Designing a minibinder against a MoaD/ThiS family protein

The target was a MoaD/ThiS family protein from Chloroflexota, a member of a group of small sulfur carriers with a ubiquitin-like fold.

Target sequence: MRLHFGGHLSWYDPQKRSHLEIQLARPMQLIELLQELGVPIAEIAVAAVNGQAIALEDARVSNDDRVELYPPVGGGE

Starting design, a helical minibinder of 85 residues: DRLREIQAAINIIRTLVENDPNLSSKARKELIKIIKEVRKIIKKVLKDEDDKKLKKKLKKLLKKLAKALKKNGLAILAKYVATMM

The predicted pose of the binder on its target:
């Protein structure tokens, strides 16, 4: 699975990578994957699977997928 | 600053609209036209001045964009735009 961290989200990767390739054993919910990666759900304003924006709670991902994540528009961090 | 973050977010929306496989050609063209208008106004606000008229025009165009996104089945992106207003 190809994962793109938009904006500051790459900070949550230990190596600060904005583009990752993740091997999934089976298709899983995106929320479960983010929890395993240590990415807070509140940091995600937009999730897109294969170019289509989808509600985070509805997203399931597999090894063939391209996933993009974008944070909220910041103003007060 | 917030305007530059809004500019970046609008560019993200443009890319997602351009590349959405389930969006009709008609809906894509409508949305891209509005996005172009939004991008032009943001550029003016960033360069020319903190003109209240330009900021009001930006807010009106963002509302237009949010409505068009929702109408075309992109409610998640419409919510994202709403956070910019």
């Amino acid at each position: 699975m190809r994962l793109h961290f938009g904006g500051h989200l790459s900070w949550y990767d230990p190596q600060k990578r904005s583009h990752l390739e993740i091997q999934l054993a089976r298709p899983m919910q995106l929320i479960e994957l983010l929890q395993e990666l240590g990415v807070p759900i509140a940091e995600i304003a937009v999730a897109a699977v294969n170019g289509q924006a989808i509600a985070l709670e509805d997203a399931r991902v597999s090894n063939d997928d391209r996933v993009e994540l974008y944070p909220p528009v910041g103003g007060g961090e | 600053d917030r305007l530059r973050e809004i500019q970046a977010a609008i560019n993200i929306i443009r890319t997602l609209v351009e590349n959405d496989p389930n969006l009709s050609s008609k809906a894509r063209k409508e949305l891209i036209k509005i996005i172009k208008e939004v991008r032009k106004i943001i550029k003016k606000v960033l360069k020319d001045e903190d003109d209240k008229k330009l900021k009001k025009k930006l807010k009106k165009l963002l509302k237009k964009l949010a409505k068009a996104l929702k109408k075309n089945g992109l409610a998640i992106l419409a919510k994202y735009v709403a956070t910019m207003m």

The site comprised the target's strand residues A45, V46, A48, E68 and Y70, a loop from G51 to A55, and the tail from P71 to E77. All structures and outcomes described here are model predictions, and none has been checked by experiment.

On the binder's fourth helix, I76, L77, Y80 and M84 lay against mostly nonpolar target side chains. From the first helix, I12 rested on target Y70 and E5 hydrogen-bonded to the G74 backbone, while loop residues D20 and N22 met target Q52. Replacements below are always in the binder, and each candidate was compared with the parent sequence, the best design up to that point.

The first candidate, R2E with L16F, was expected to be a weaker binder. Position 2 stayed marginal. L16 had only grazed the target, whereas phenylalanine packed against its A48, G51 and Y70. However, the binder lost hydrogen bonds from N22 to Q52 and from Y80 to the P71 backbone, and L77 left V46. The ring may have gained contact at its neighbours' expense.

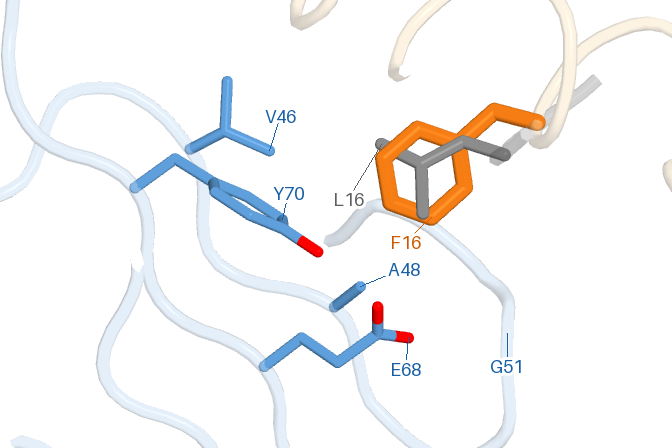
L16F near target A48, G51 and Y70, with the old side chain gray, the new one orange and target residues blue. Only one of the repeated predictions is pictured each time, with dashes for its possible hydrogen bonds; the description keeps to bonds found in a majority of the models.

L16Y with M84W was predicted to be severely damaging. Tyrosine covered the same target patch and added a hydrogen bond to E68, while tryptophan kept the methionine's contact with target V73. Again the binder's N22 bond and L77's packing on V46 disappeared, suggesting that extra bulk disturbed the fit, although either replacement could have been responsible.

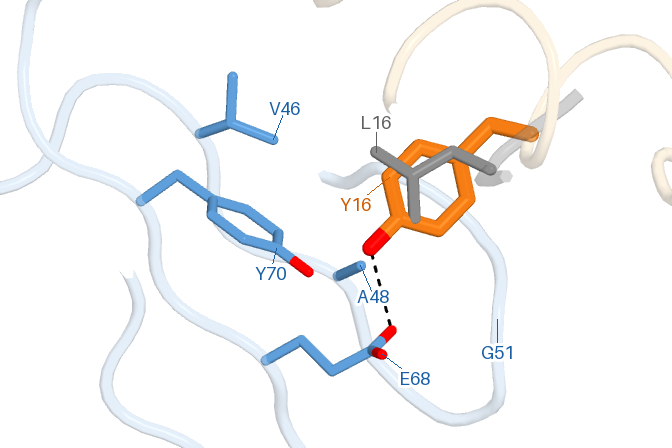
L16Y with target A48, G51, E68 and Y70.

Combining A9V and L16R was also predicted to be highly damaging. Both original residues had touched the target only lightly, and the candidate could not be placed reliably. A charge beside the target's nonpolar V46 and A48 might have been costly, but that remained a guess.

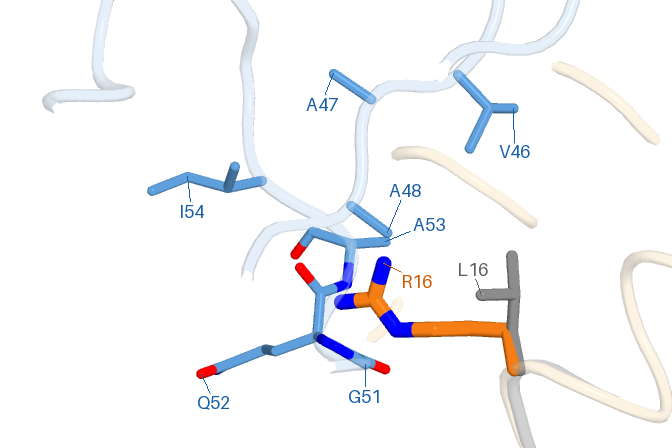
L16R laid onto the parent's pose, near target V46, A48 and G51.

E5Q was predicted to be tolerated. Glutamine retained a hydrogen bond to the target's G74 backbone and also packed there, and binder Y80 picked up P72. The negative charge seemed dispensable, but with no clear gain the parent sequence stayed.

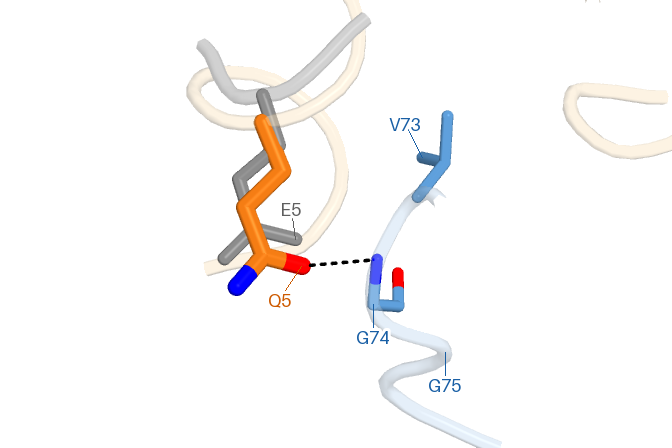
E5Q beside target V73, G74 and G75.

A candidate carrying R2Q and L77F was expected to be a far weaker binder. It had no dependable pose. R2 had been peripheral, whereas L77 had sat on target V46 and A53, making crowding by the phenyl ring the likelier, though unproven, cause.

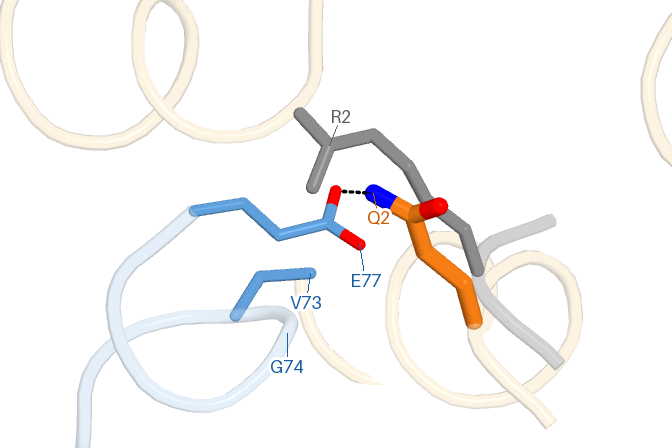
R2Q near target V73, G74 and E77.

R2E with D20I was predicted to be damaging. Position 2 still only brushed the tail, and isoleucine gave up the aspartate's contact with target Q52. The binder's N22 and Y80 hydrogen bonds and L77's contact with V46 were lost, just as in the earlier R2E candidate, so the shared charge reversal may have contributed.

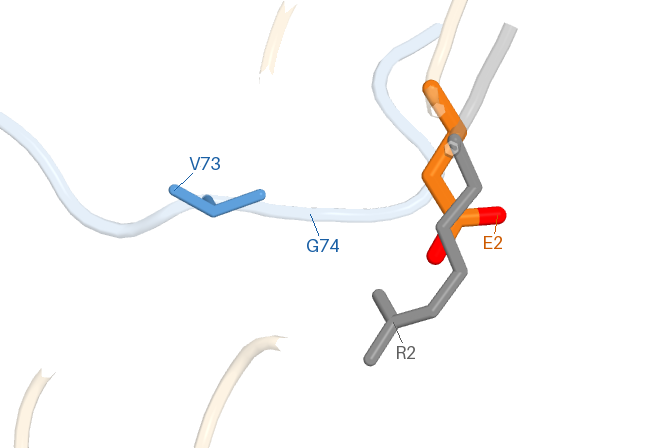
R2E beside target V73 and G74.

Pairing E5K with I76L gave what was expected to be a weaker binder. Lysine lost the bond to target G74 and merely skimmed V73. Leucine, branching further from the backbone than isoleucine, kept target I54 and A55 but missed A53. Either loss could have mattered.

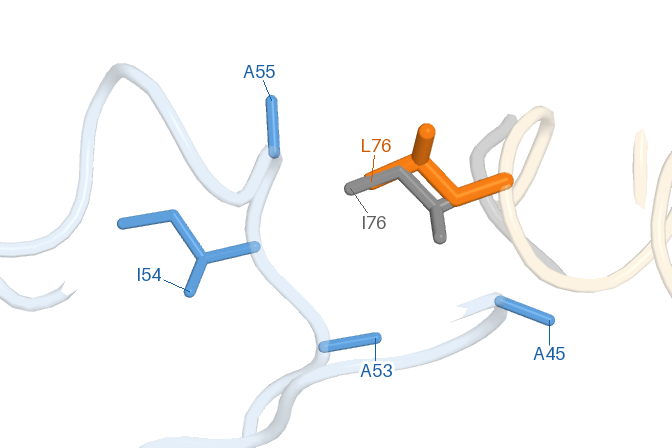
I76L with target A53, I54 and A55.

I6D with I76V was likewise predicted to be damaging. Position 6 remained at the fringe of target V73, and valine preserved the packing on A53, I54 and A55. The contacts offered no explanation, though aspartate is generally a poor helix former.

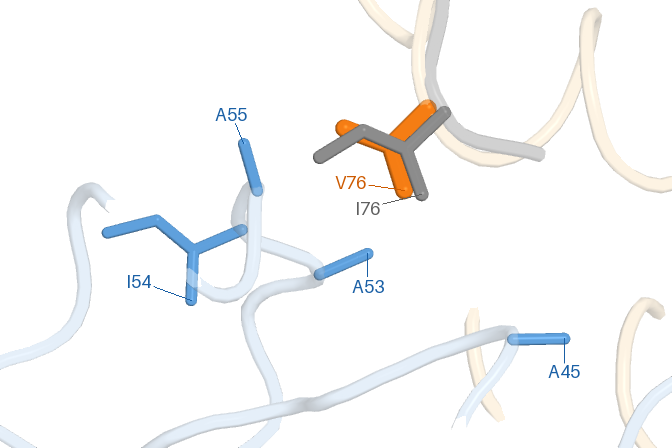
I76V with target A53, I54 and A55.

The combination of I12V and Y80W was predicted to be advantageous. The smaller valine still touched target Y70. Tryptophan kept the packing on A45 and V46 and a hydrogen bond to the P71 backbone, while trading V73 for Y70. Binder L16 settled onto G51, and I76 left A53. Trimming one side chain may have made room for the larger ring, but their contributions were not separated. Both entered the parent sequence.

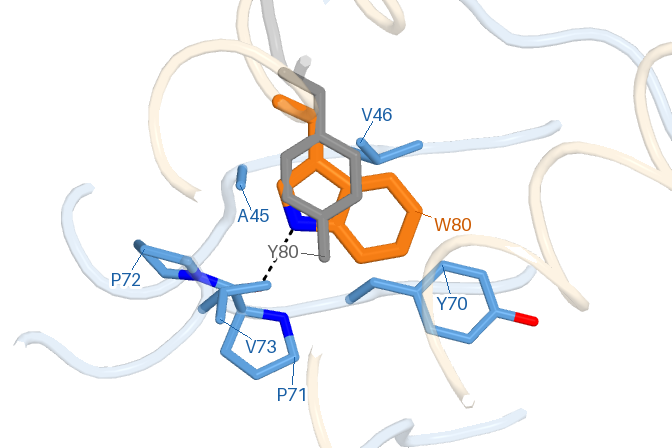
Y80W among target A45, V46, Y70, P71 and V73.

E5W with L77E was expected to be a much weaker binder. Tryptophan exchanged the G74 hydrogen bond for packing on target G7, P71 and V73. Glutamate lost the leucine's hold on V46 and scarcely reached A53, while binder R2 and L16 lost contacts too. A carboxylate was probably ill suited to this nonpolar patch.

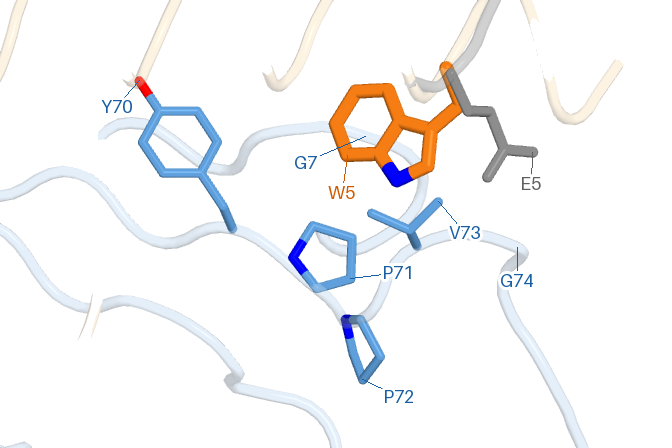
E5W with target G7, P71, V73 and G74.

I76L together with L77R was predicted to be strongly damaging. The original pair had covered target V46 and A53 to A55, and no credible pose emerged without them. Since an earlier I76L candidate had still docked, the long, charged arginine was the stronger suspect.

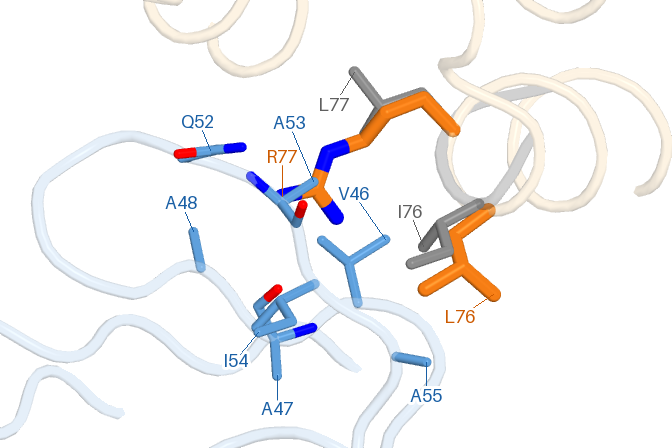
I76L and L77R laid onto the parent's pose, near target V46, A53, I54 and A55.

L77W alone was predicted to be very damaging. The indole added target A48 and Y70 to the leucine's V46 and A53, but binder L16 left G51 and I76 shifted from A55 to A53. The position apparently had room for leucine and little more, so a wider footprint did not mean a better fit.

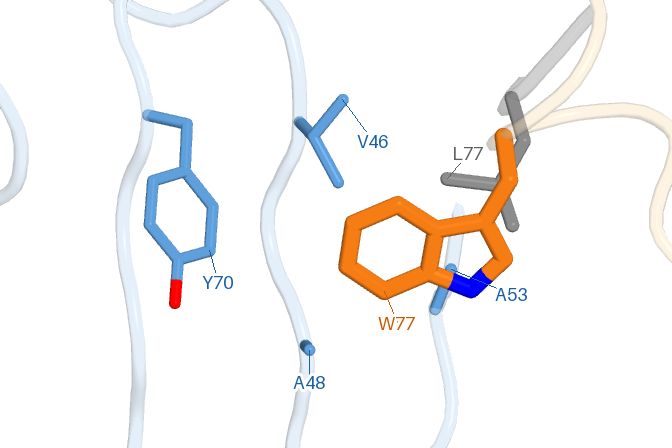
L77W against target V46, A48, A53 and Y70.

With P21R, the design was expected to be a stronger binder. The loop proline had made no lasting contact, whereas arginine reached target Q52 and packed against it. A long polar side chain plausibly suited this edge of the site, and removing proline may also have relaxed the loop. The replacement was carried forward.

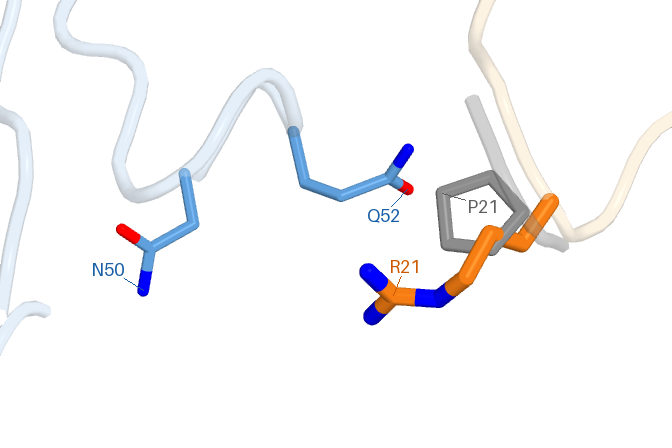
P21R near target N50 and Q52.

L3H was predicted to be neutral. Neither side chain engaged the target from this spot early in the first helix, and the parent sequence was kept.

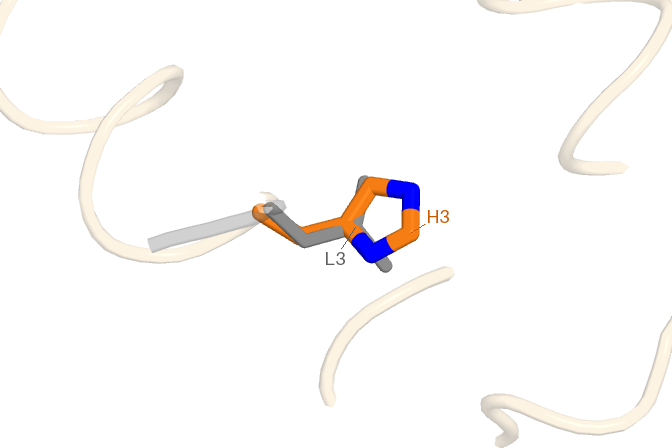
L3H, with no target residue close enough to be drawn.

For E5V with L77E, the prediction was a far weaker binder. Valine touched target V73 but could not replace the hydrogen bond to G74. Glutamate again abandoned V46, while binder L16 lost G51 and W80 lost A45. A similar result with a different partner strengthened the case against charge at position 77.

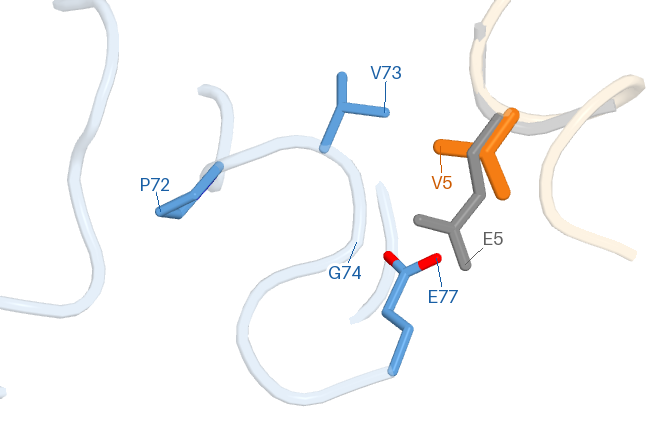
E5V near target P72, V73 and G74.

T15R with T83G was predicted to be advantageous. T15 had made no stable contact, but arginine formed a salt bridge with target E68 and a hydrogen bond to Y70. Position 83 only grazed V73 before and after. Arginine's reach and complementary charge were the likelier source of the gain, although it was never tried alone. Both replacements joined the parent sequence.

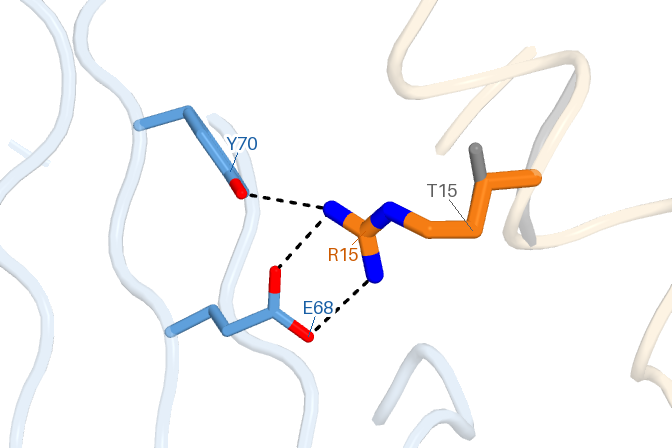
T15R with target E68 and Y70.

I41Q with K59R was predicted to be tolerated. These positions, on the second and third helices, made no persistent target contact in either form, and neither replacement was retained.

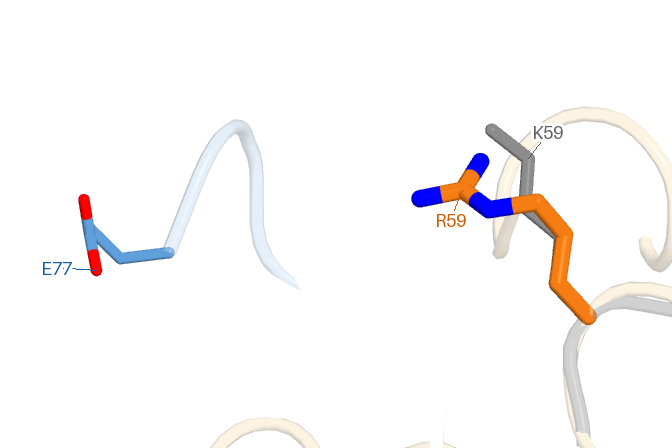
K59R with target E77.

L3H with M85V was expected to bind about as well as the parent sequence, which stayed. Position 3 remained out of contact, and valine lost only the terminal methionine's glancing touch on target E77.

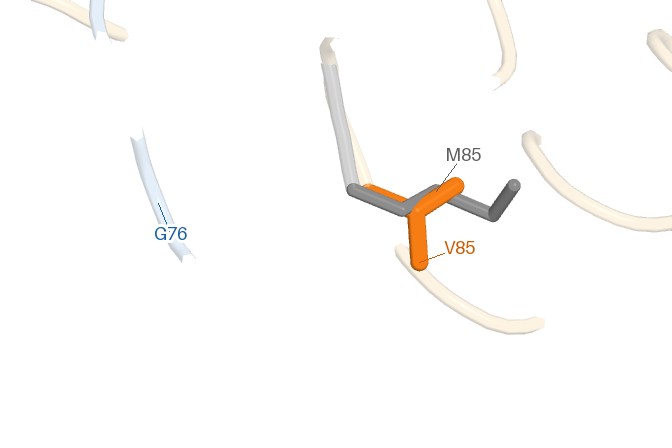
M85V with target G76.

R2F was predicted to make little difference. Arginine had by then come to pack on target G76, and phenylalanine lay on V73 and G74 instead. One contact with the probably mobile tail seemed as good as another, and R2 was kept.

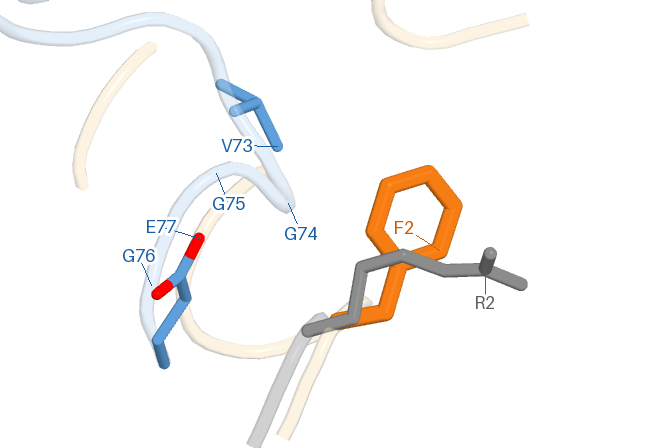
R2F along the target tail from V73 to E77.

The best design overall was therefore the T15R and T83G candidate, which also inherited I12V, Y80W and P21R. It had a confidently modelled interface and was expected to be a much stronger binder than the starting design.

Final sequence: DRLREIQAAINVIRRLVENDRNLSSKARKELIKIIKEVRKIIKKVLKDEDDKKLKKKLKKLLKKLAKALKKNGLAILAKWVAGMM

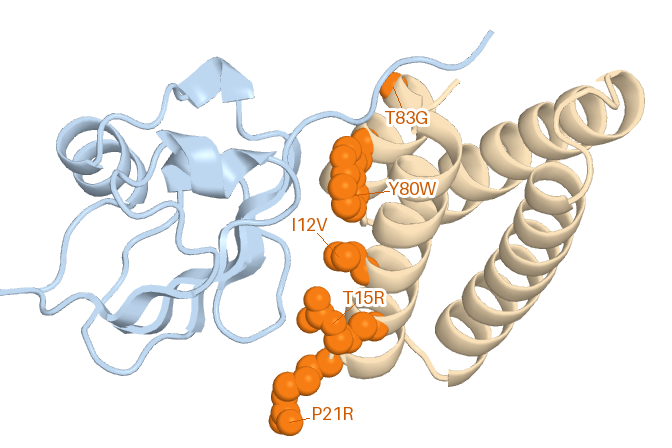
The final complex, with the target pale blue, the binder pale orange and side chains that differ from the start as orange spheres.

For this target, the predictions favored a closely fitted hydrophobic core on the binder's fourth helix. That meant isoleucine at 76 against target V46, I54 and A55, leucine at 77 against V46 and A53, and methionine at 84 on V73. Tryptophan at 80 covered target A45, V46, Y70 and V73 and hydrogen-bonded to the P71 backbone. On the first helix, they favored modest aliphatic residues, V12 on target Y70 and L16 on G51, with arginine at 15 to meet E68 and Y70. Arginine also helped at 21, although its contact with target Q52 was not evident in the final model.

The predictions argued most strongly against charged or aromatic side chains at binder position 77. Candidates with a ring or arginine at 16, a substitute for I76, or lysine, valine or tryptophan at 5 also fared worse, though always alongside another replacement. Peripheral changes offered little, and added contacts were no benefit when they displaced existing ones.